Designing a minibinder against a bacterial cold shock domain

A phenylalanine, lying with other aromatic rings on a face of strands edged by charged side chains, marks the site on this bacterial cold shock domain-containing protein. Every structure here is computed, and every statement about binding is inferred from those models rather than measured.

Target sequence: MASTNGTVKRLVSDKGFGFVAAADGNEYFFHQSSCAVPFDQLREGDSVTFETGQGPKGPRAENVRKSGS

Starting binder: SMAKLLISYADILIAIAQQIGAPSSKELIRRLKKIIKKVKKNPNDKKKLKKLLKEIKKIAEEIKKANEGEKDKEKKRENNMAINFIIDQDVN

Computed backbone of the complex, before any changes:
Amino acid sequence: MASTNGTVKRLVSDKGFGFVAAADGNEYFFHQSSCAVPFDQLREGDSVTFETGQGPKGPRAENVRKSGS
Amino acid sequence: SMAKLLISYADILIAIAQQIGAPSSKELIRRLKKIIKKVKKNPNDKKKLKKLLKEIKKIAEEIKKANEGEKDKEKKRENNMAINFIIDQDVN
């Protein structure tokens, strides 16, 4: 599973999901259950690292965490 | 817990249906709210929760169809990504 860098594009904080814009030009959905950090610590514009997953209906972000490696 | 995940999925779909505001949205929201009540009433009944997830996924497909009329291309795309995530969830 490849790690990808991106930026938090949108957060729907009261519903627990969001979207990241990756450097590859794609947008990825993530649910709060896929965050490696508490979801409430994420802000729009944060730099994040995540693994891309391939579901039957398309890509999603897994293991979303703030960039700092 | 499976119960918390199902409630979260239904809440996401309610938010999308509210945003779309299609003729069918009010009924779809009503069905999702009814499912939330059933999940809360049976939070540890895996067999019932698996059945309710199938219902949520069926409603998600209907919302996806309603989303085809969304004029904002970015919003349509984001809605589809969230809907597809929920459709892809396992019933294990």

The 92-residue binder meets the target mainly through its first and fourth helices. Substitutions always refer to the binder. Each mutant is made from, and compared with, the best design so far, called the parent sequence.

How does E78L/D88E change affinity for the target?

Result: Probably lowers it. In the parent's fourth helix, Glu78 forms a salt bridge with target Arg10, and Asp88 forms one with target Arg60. Leucine removes the first charge, while glutamate holds the second farther from the helix. The mutant has no reliable docked model, so either could be responsible.

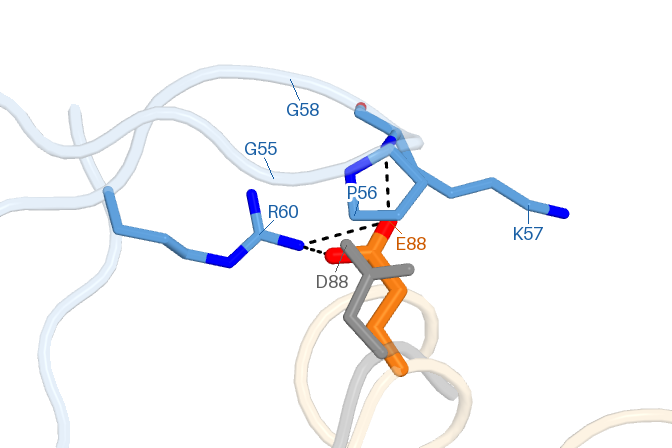
D88E beside target Pro56, Lys57 and Arg60, with the old side chain gray, the new one orange and target residues blue. Throughout, dashed lines are the polar contacts of just the one model drawn; the text follows the consensus of the predictions, so the two can differ.

How would you rate R77Q as a modification to binding?

Result: Neutral, most likely, so the parent stays. Binder Arg77, in the fourth helix, pairs with target Glu27 but also lies near the positive target Lys9. Glutamine makes no lasting contact, and losing an attraction along with a repulsion may roughly cancel.

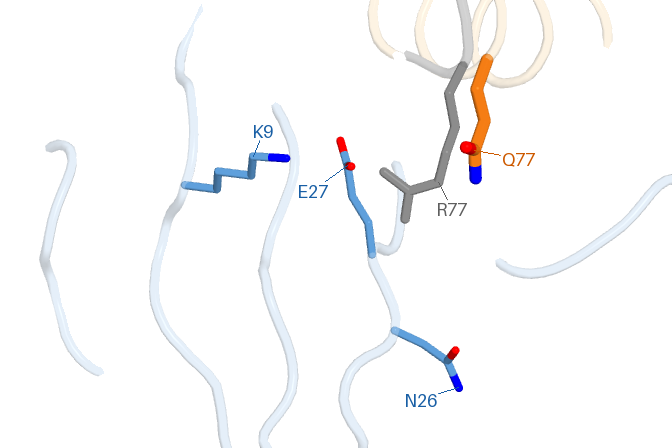
R77Q near target Lys9 and Glu27.

What verdict would you give E78Q/F85W for binding the target?

Result: Favourable; predicted binding goes up, and this mutant becomes the parent. Binder Gln78 still rests on target Phe19, and trades a salt bridge to Arg10 and a like charge near Glu27 for hydrogen bonds to both. Binder Trp85, also in the fourth helix, covers target Phe29 and His31 as phenylalanine did. Its broader ring may fit them better, though neither substitution is tested alone here.

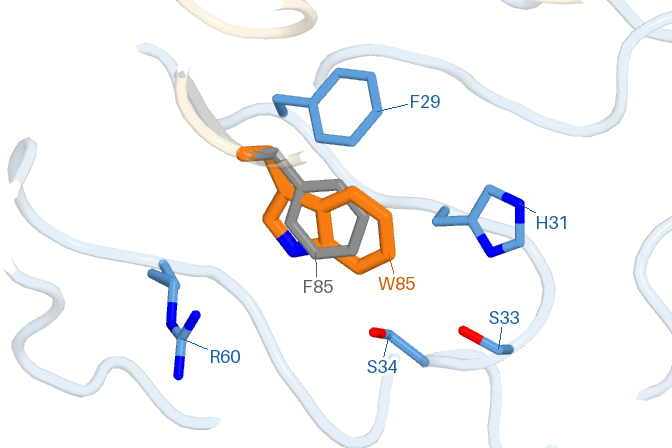
F85W against target Phe29 and His31.

What does Q78L/A82F do to affinity?

Result: Probably lowers it sharply, and no convincing complex emerges. Leucine cannot make the hydrogen bonds of binder Gln78. Binder Ala82 already sits against target Phe29, so a ring at this fourth-helix position may hold the surfaces apart.

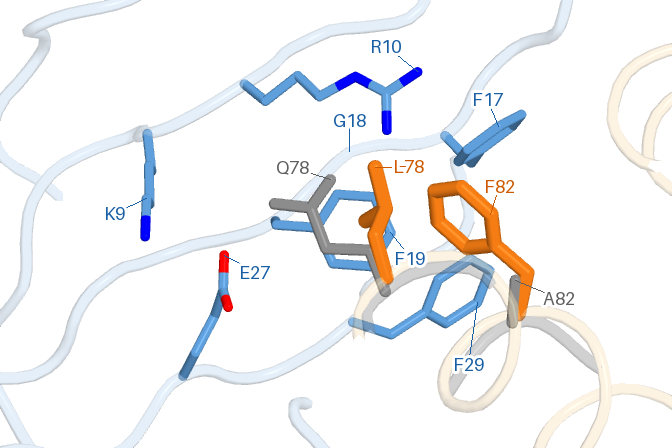
Q78L/A82F laid onto the parent's pose, near target Arg10, Phe19, Glu27 and Phe29.

How does S8N/I12R rate as a change to the binder?

Result: Very harmful, most likely, with no dependable binding pose. In the parent's first helix, Ser8 hydrogen-bonds to target His31 and Ile12 lies against target Phe17. Asparagine can still hydrogen-bond, so the long, charged arginine in a nonpolar contact is the likelier culprit.

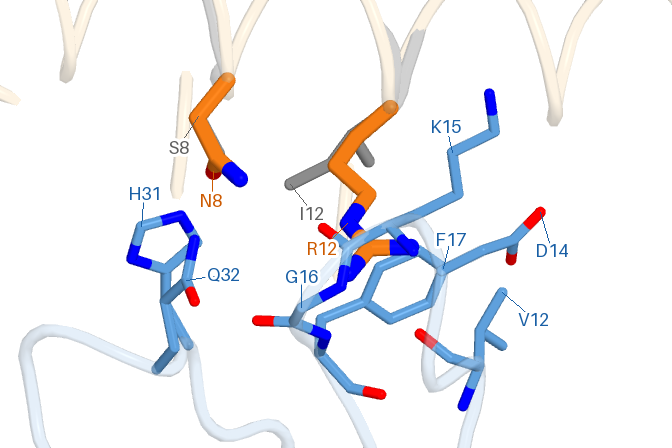
S8N/I12R overlaid on the parent's pose, near target Lys15, Phe17 and His31.

What is your verdict on S8A/Y9W?

Result: Unfavourable; predicted binding goes down. Alanine lacks the hydroxyl through which binder Ser8 bonds to target His31. Binder Tyr9 only grazes that histidine, and tryptophan finds no stable contact, so nothing appears to repay the lost bond.

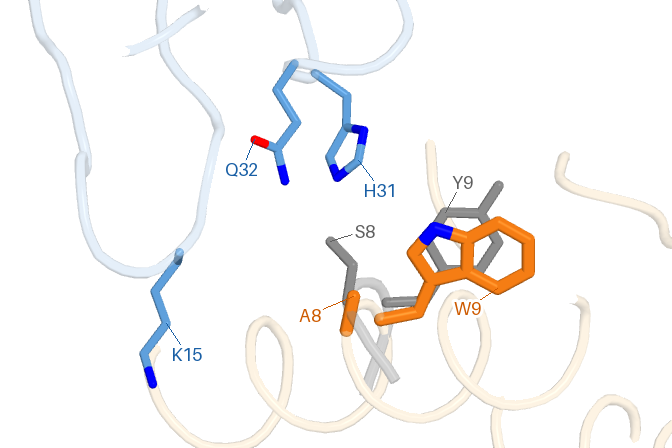
S8A/Y9W near target Lys15, His31 and Gln32.

How does Q19R/Q78L affect affinity for the target?

Result: Probably lowers it. Binder position 19, in the first helix, stays clear of the target with either side chain. Binder Leu78 leans on target Arg10 and Phe19 but loses the hydrogen bonds to Arg10 and Glu27, while binder Glu74 switches its salt bridge from target Lys9 to Arg10. All the Leu78 mutants so far fare worse, suggesting that this spot needs a polar tip.

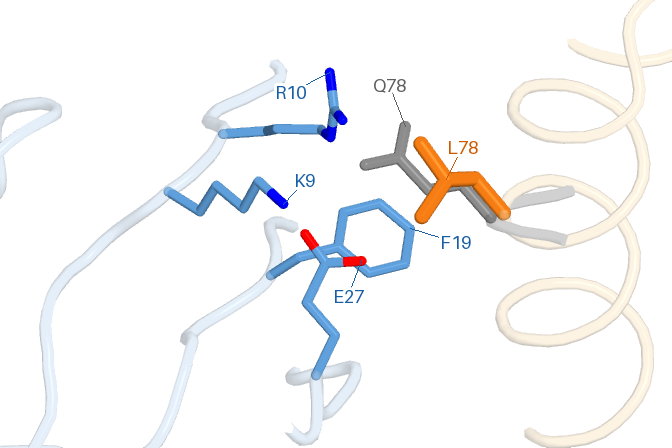
Q78L among target Lys9, Arg10, Phe19 and Glu27.

How would you rate Y9W/R77P?

Result: Harmful, most likely. Neither new residue holds on to the target. The salt bridge from binder Arg77 to target Glu27 goes, but R77Q loses that without evident cost. Proline may instead distort the fourth helix, which would fit binder Met81 slipping off target Tyr28 and Phe29.

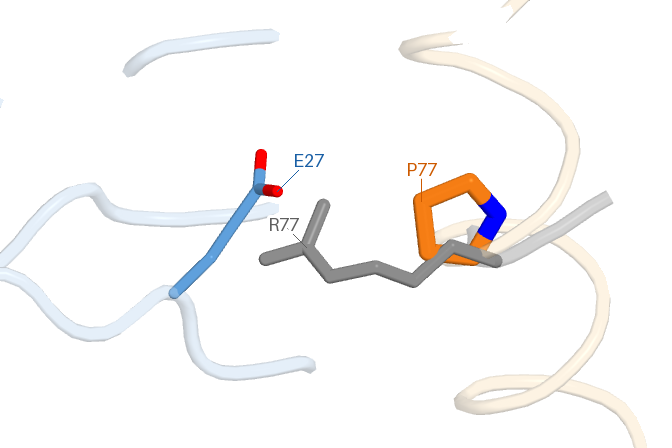
R77P near target Glu27.

What verdict does K64S/Q78E earn for binding?

Result: Favourable; computed binding goes up, and both substitutions carry forward. Binder Lys64, in the third helix, lies near target Lys57, and serine removes that like-charge pairing without making a contact of its own. The restored binder Glu78 forms salt bridges with target Lys9 and Arg10, although it is again near Glu27. Either change could help by better matching the target's positive charges.

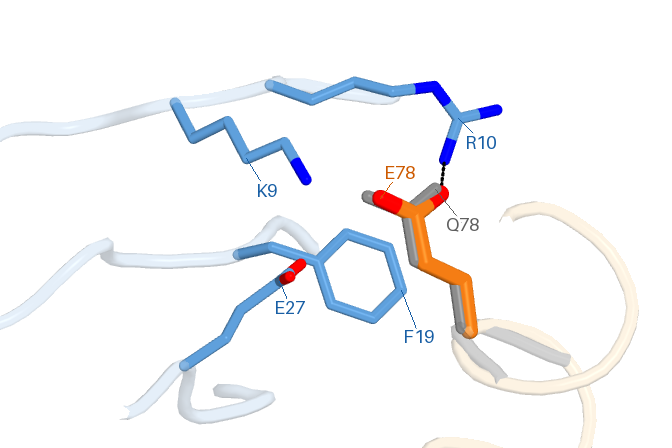
Q78E among target Lys9, Arg10, Phe19 and Glu27.

How does R77T/N84Q change affinity?

Result: Probably lowers it a great deal. Binder Thr77 offers target Glu27 no partner, and its branched side chain suits helices poorly. Binder Asn84 rests on target Lys57, whereas the longer glutamine merely brushes Lys57 and Arg60. Binder Ile87 and Asp88 also lose contacts with the target's Pro56–Lys57 loop, suggesting that this end of the fourth helix loosens.

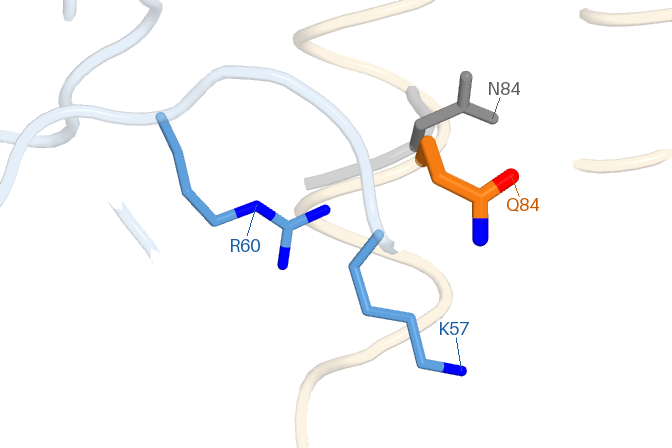
N84Q near target Lys57 and Arg60.

How would you rate R77N/D88I for binding?

Result: Strongly harmful, most likely; the model finds no trustworthy arrangement. Binder Asp88 pairs with target Arg60 and hydrogen-bonds to the backbone of Lys57, and isoleucine can do neither. Asparagine at 77 also gives up the salt bridge to target Glu27, so the blame may be shared.

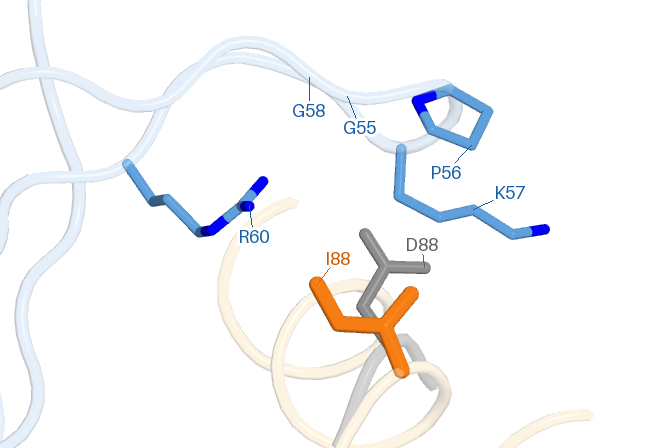
D88I beside target Pro56, Lys57 and Arg60.

What verdict would you give A82Y/N84D?

Result: Unfavourable; predicted binding falls steeply, and the pose is uncertain. Aspartate at 84 might seem to suit the nearby target Lys57, but tyrosine puts another large ring where binder Ala82 meets target Phe29. Crowding is a plausible cause, though the aspartate is not cleared.

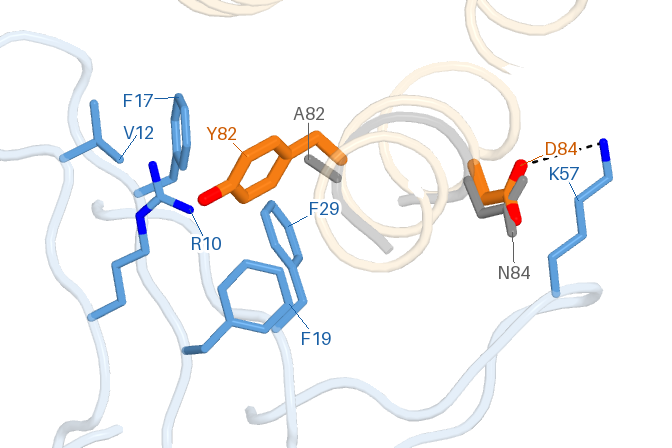
A82Y/N84D near target Phe17, Phe19, Phe29 and Lys57.

What does D88W do to affinity for the target?

Result: Probably lowers it greatly. Tryptophan lies against target Gly55, Pro56 and Arg60, but forfeits the salt bridge to Arg60 and the hydrogen bond to the Lys57 backbone. Binder Ile87 also leaves target Lys57. This lone substitution suggests that nonpolar surface cannot replace the aspartate's polar bonds.

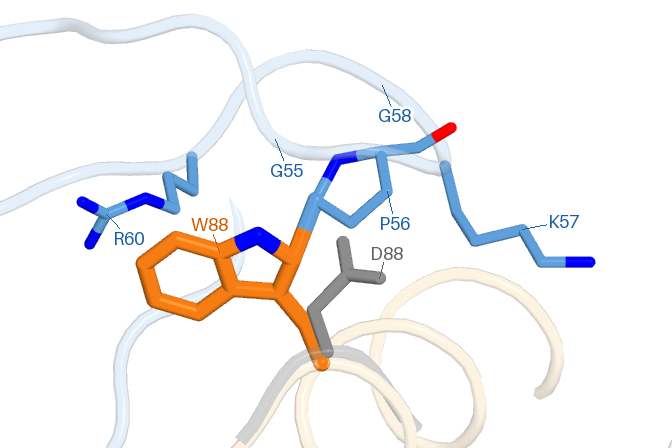
D88W beside target Gly55, Pro56, Lys57 and Arg60.

How does I12F/R77E rate as a modification?

Result: Very harmful, most likely, and no credible complex is modelled. Phenylalanine may be too bulky for the place binder Ile12 fills against target Phe17. Glutamate at 77 would face target Glu27, turning attraction into repulsion. The two effects cannot be separated.

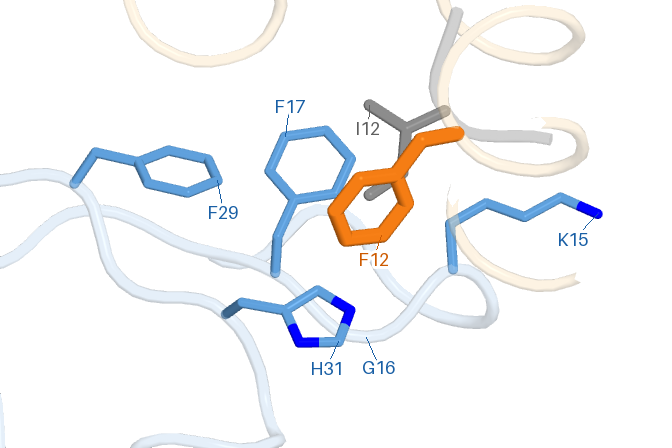
I12F near target Phe17, Phe29 and His31.

What is your verdict on L5V/A82M?

Result: Unfavourable; expected binding drops a long way. Binder position 5, in the first helix, skims target His31 and Ser33 both before and after. Binder Met82 reaches target Phe17 and Phe19 as well as Phe29, and the first helix gains contacts, yet binder Glu74 and Glu78 lose their salt bridges to target Lys9. The added bulk may shift the fourth helix.

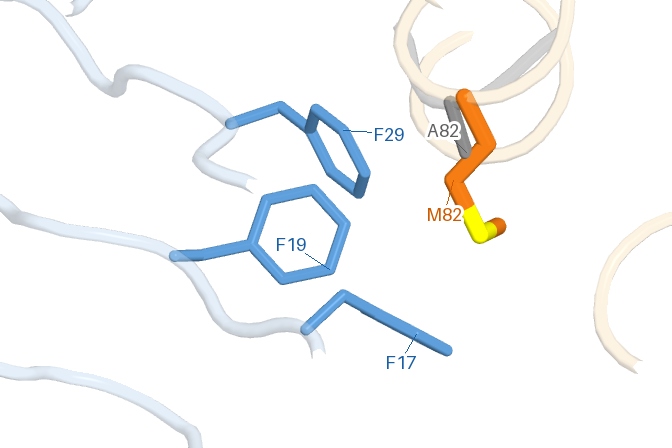
A82M against target Phe17, Phe19 and Phe29.

How does A15F change affinity for the target?

Result: Probably raises it, making this mutant the parent. Binder Ala15, in the first helix, hardly reaches target Lys15. Phenylalanine packs against target Val12, Lys15 and Phe17, apparently filling an open space lined by nonpolar groups, including the lysine's hydrocarbon stem.

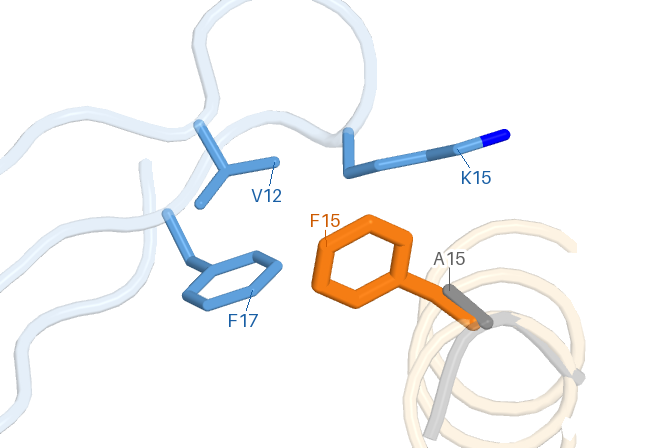
A15F beside target Val12, Lys15 and Phe17.

How would you rate S8N/I87L?

Result: Beneficial, most likely, and both substitutions are kept. Binder Asn8 retains the hydrogen bond to target His31 and adds one to the backbone of Lys15. Binder Leu87 rests on target Lys57 as isoleucine did, and binder Trp85 now also reaches target Arg60. Credit cannot be divided, but the gain points toward arginine as the problem in S8N/I12R.

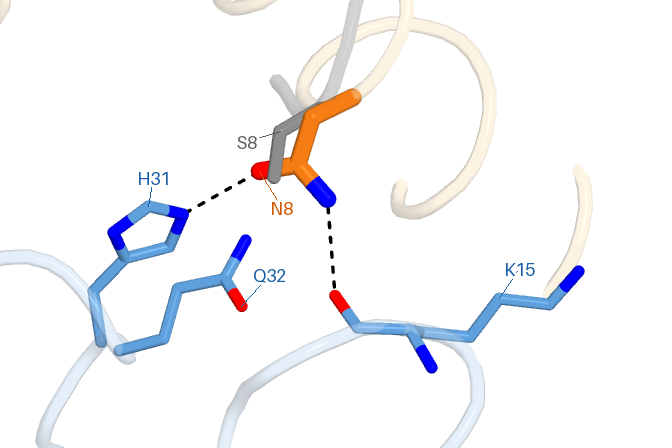
S8N near target Lys15, His31 and Gln32.

What verdict would you give E78Q on its own?

Result: Neutral; predicted binding is about flat, so glutamate stays. Glutamine exchanges salt bridges to target Lys9 and Arg10 for hydrogen bonds to Arg10 and Glu27, relieves the like-charge pairing with Glu27 and still lies on Phe19. This near tie hints that F85W and K64S supplied the earlier gains, although the parent has changed since.

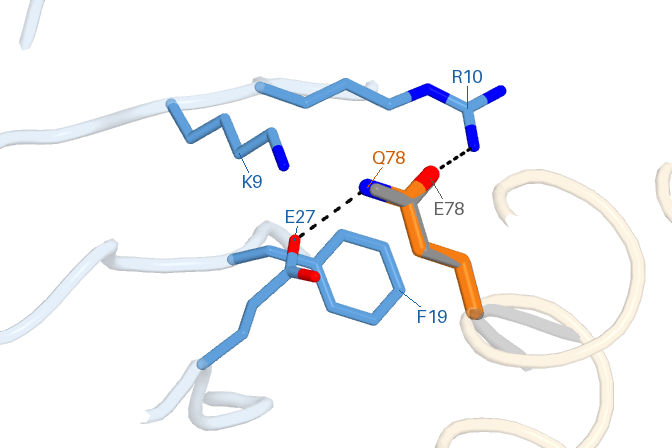
E78Q among target Lys9, Arg10, Phe19 and Glu27.

How does E78D/A82L affect affinity?

Result: Probably lowers it substantially. The shorter binder Asp78 keeps the salt bridge to target Arg10 but loses Lys9, as does binder Glu74. Binder Leu82 touches target Phe17 as well as Phe29, while binder Phe15 comes away from target Val12. Extra bulk at 82 may again displace neighbouring contacts, though the shortened acid could contribute.

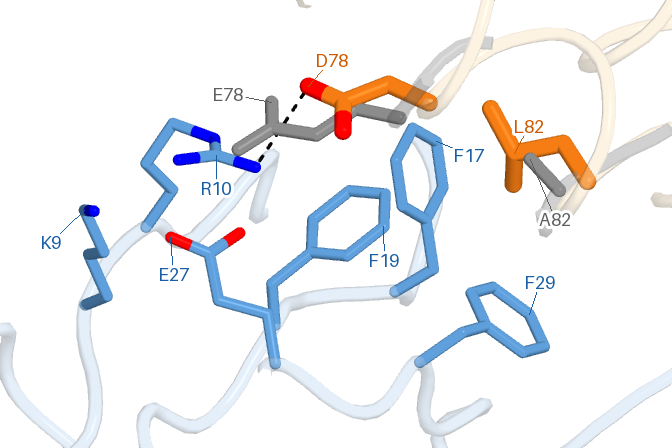
E78D/A82L near target Lys9, Arg10, Phe17, Phe19 and Phe29.

The best design overall carries S8N/A15F/K64S/F85W/I87L. It is predicted to bind far better than the starting binder, and its interface is modelled with confidence.

Final binder: SMAKLLINYADILIFIAQQIGAPSSKELIRRLKKIIKKVKKNPNDKKKLKKLLKEIKKIAEEISKANEGEKDKEKKRENNMAINWILDQDVN

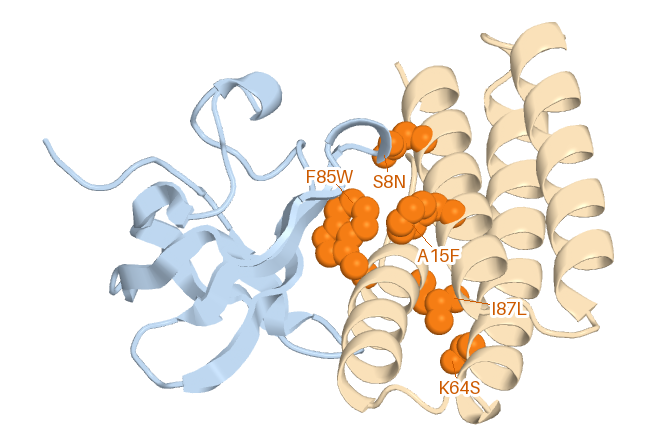
The final complex, with the target pale blue, the binder pale orange and side chains that differ from the start as orange spheres.

The predictions favour a binder that covers the target's aromatic face with carefully sized side chains. Binder Ile12 and Phe15 lie on target Phe17, Met81 on Phe19 and Phe29, and Trp85 on Phe29 and His31. Position 82 appears to need a small residue such as alanine: every mutant enlarging it fares much worse, although each carries a second substitution.

Around that face, the predictions favour polar partners. These are a short acid at binder position 88 for target Arg60 and the Lys57 backbone, glutamate or glutamine at 78 for target Arg10, and a hydrogen-bonding residue such as asparagine at 8 for target His31. Binder Glu74 pairs with target Lys9, while Asn84 and Leu87 support target Lys57, near which a neutral residue at 64 seems preferable to lysine. Position 77 tolerates glutamine as well as arginine. The models argue against nonpolar residues at 78 or 88 and, less directly, against arginine or phenylalanine at 12 and proline in the fourth helix.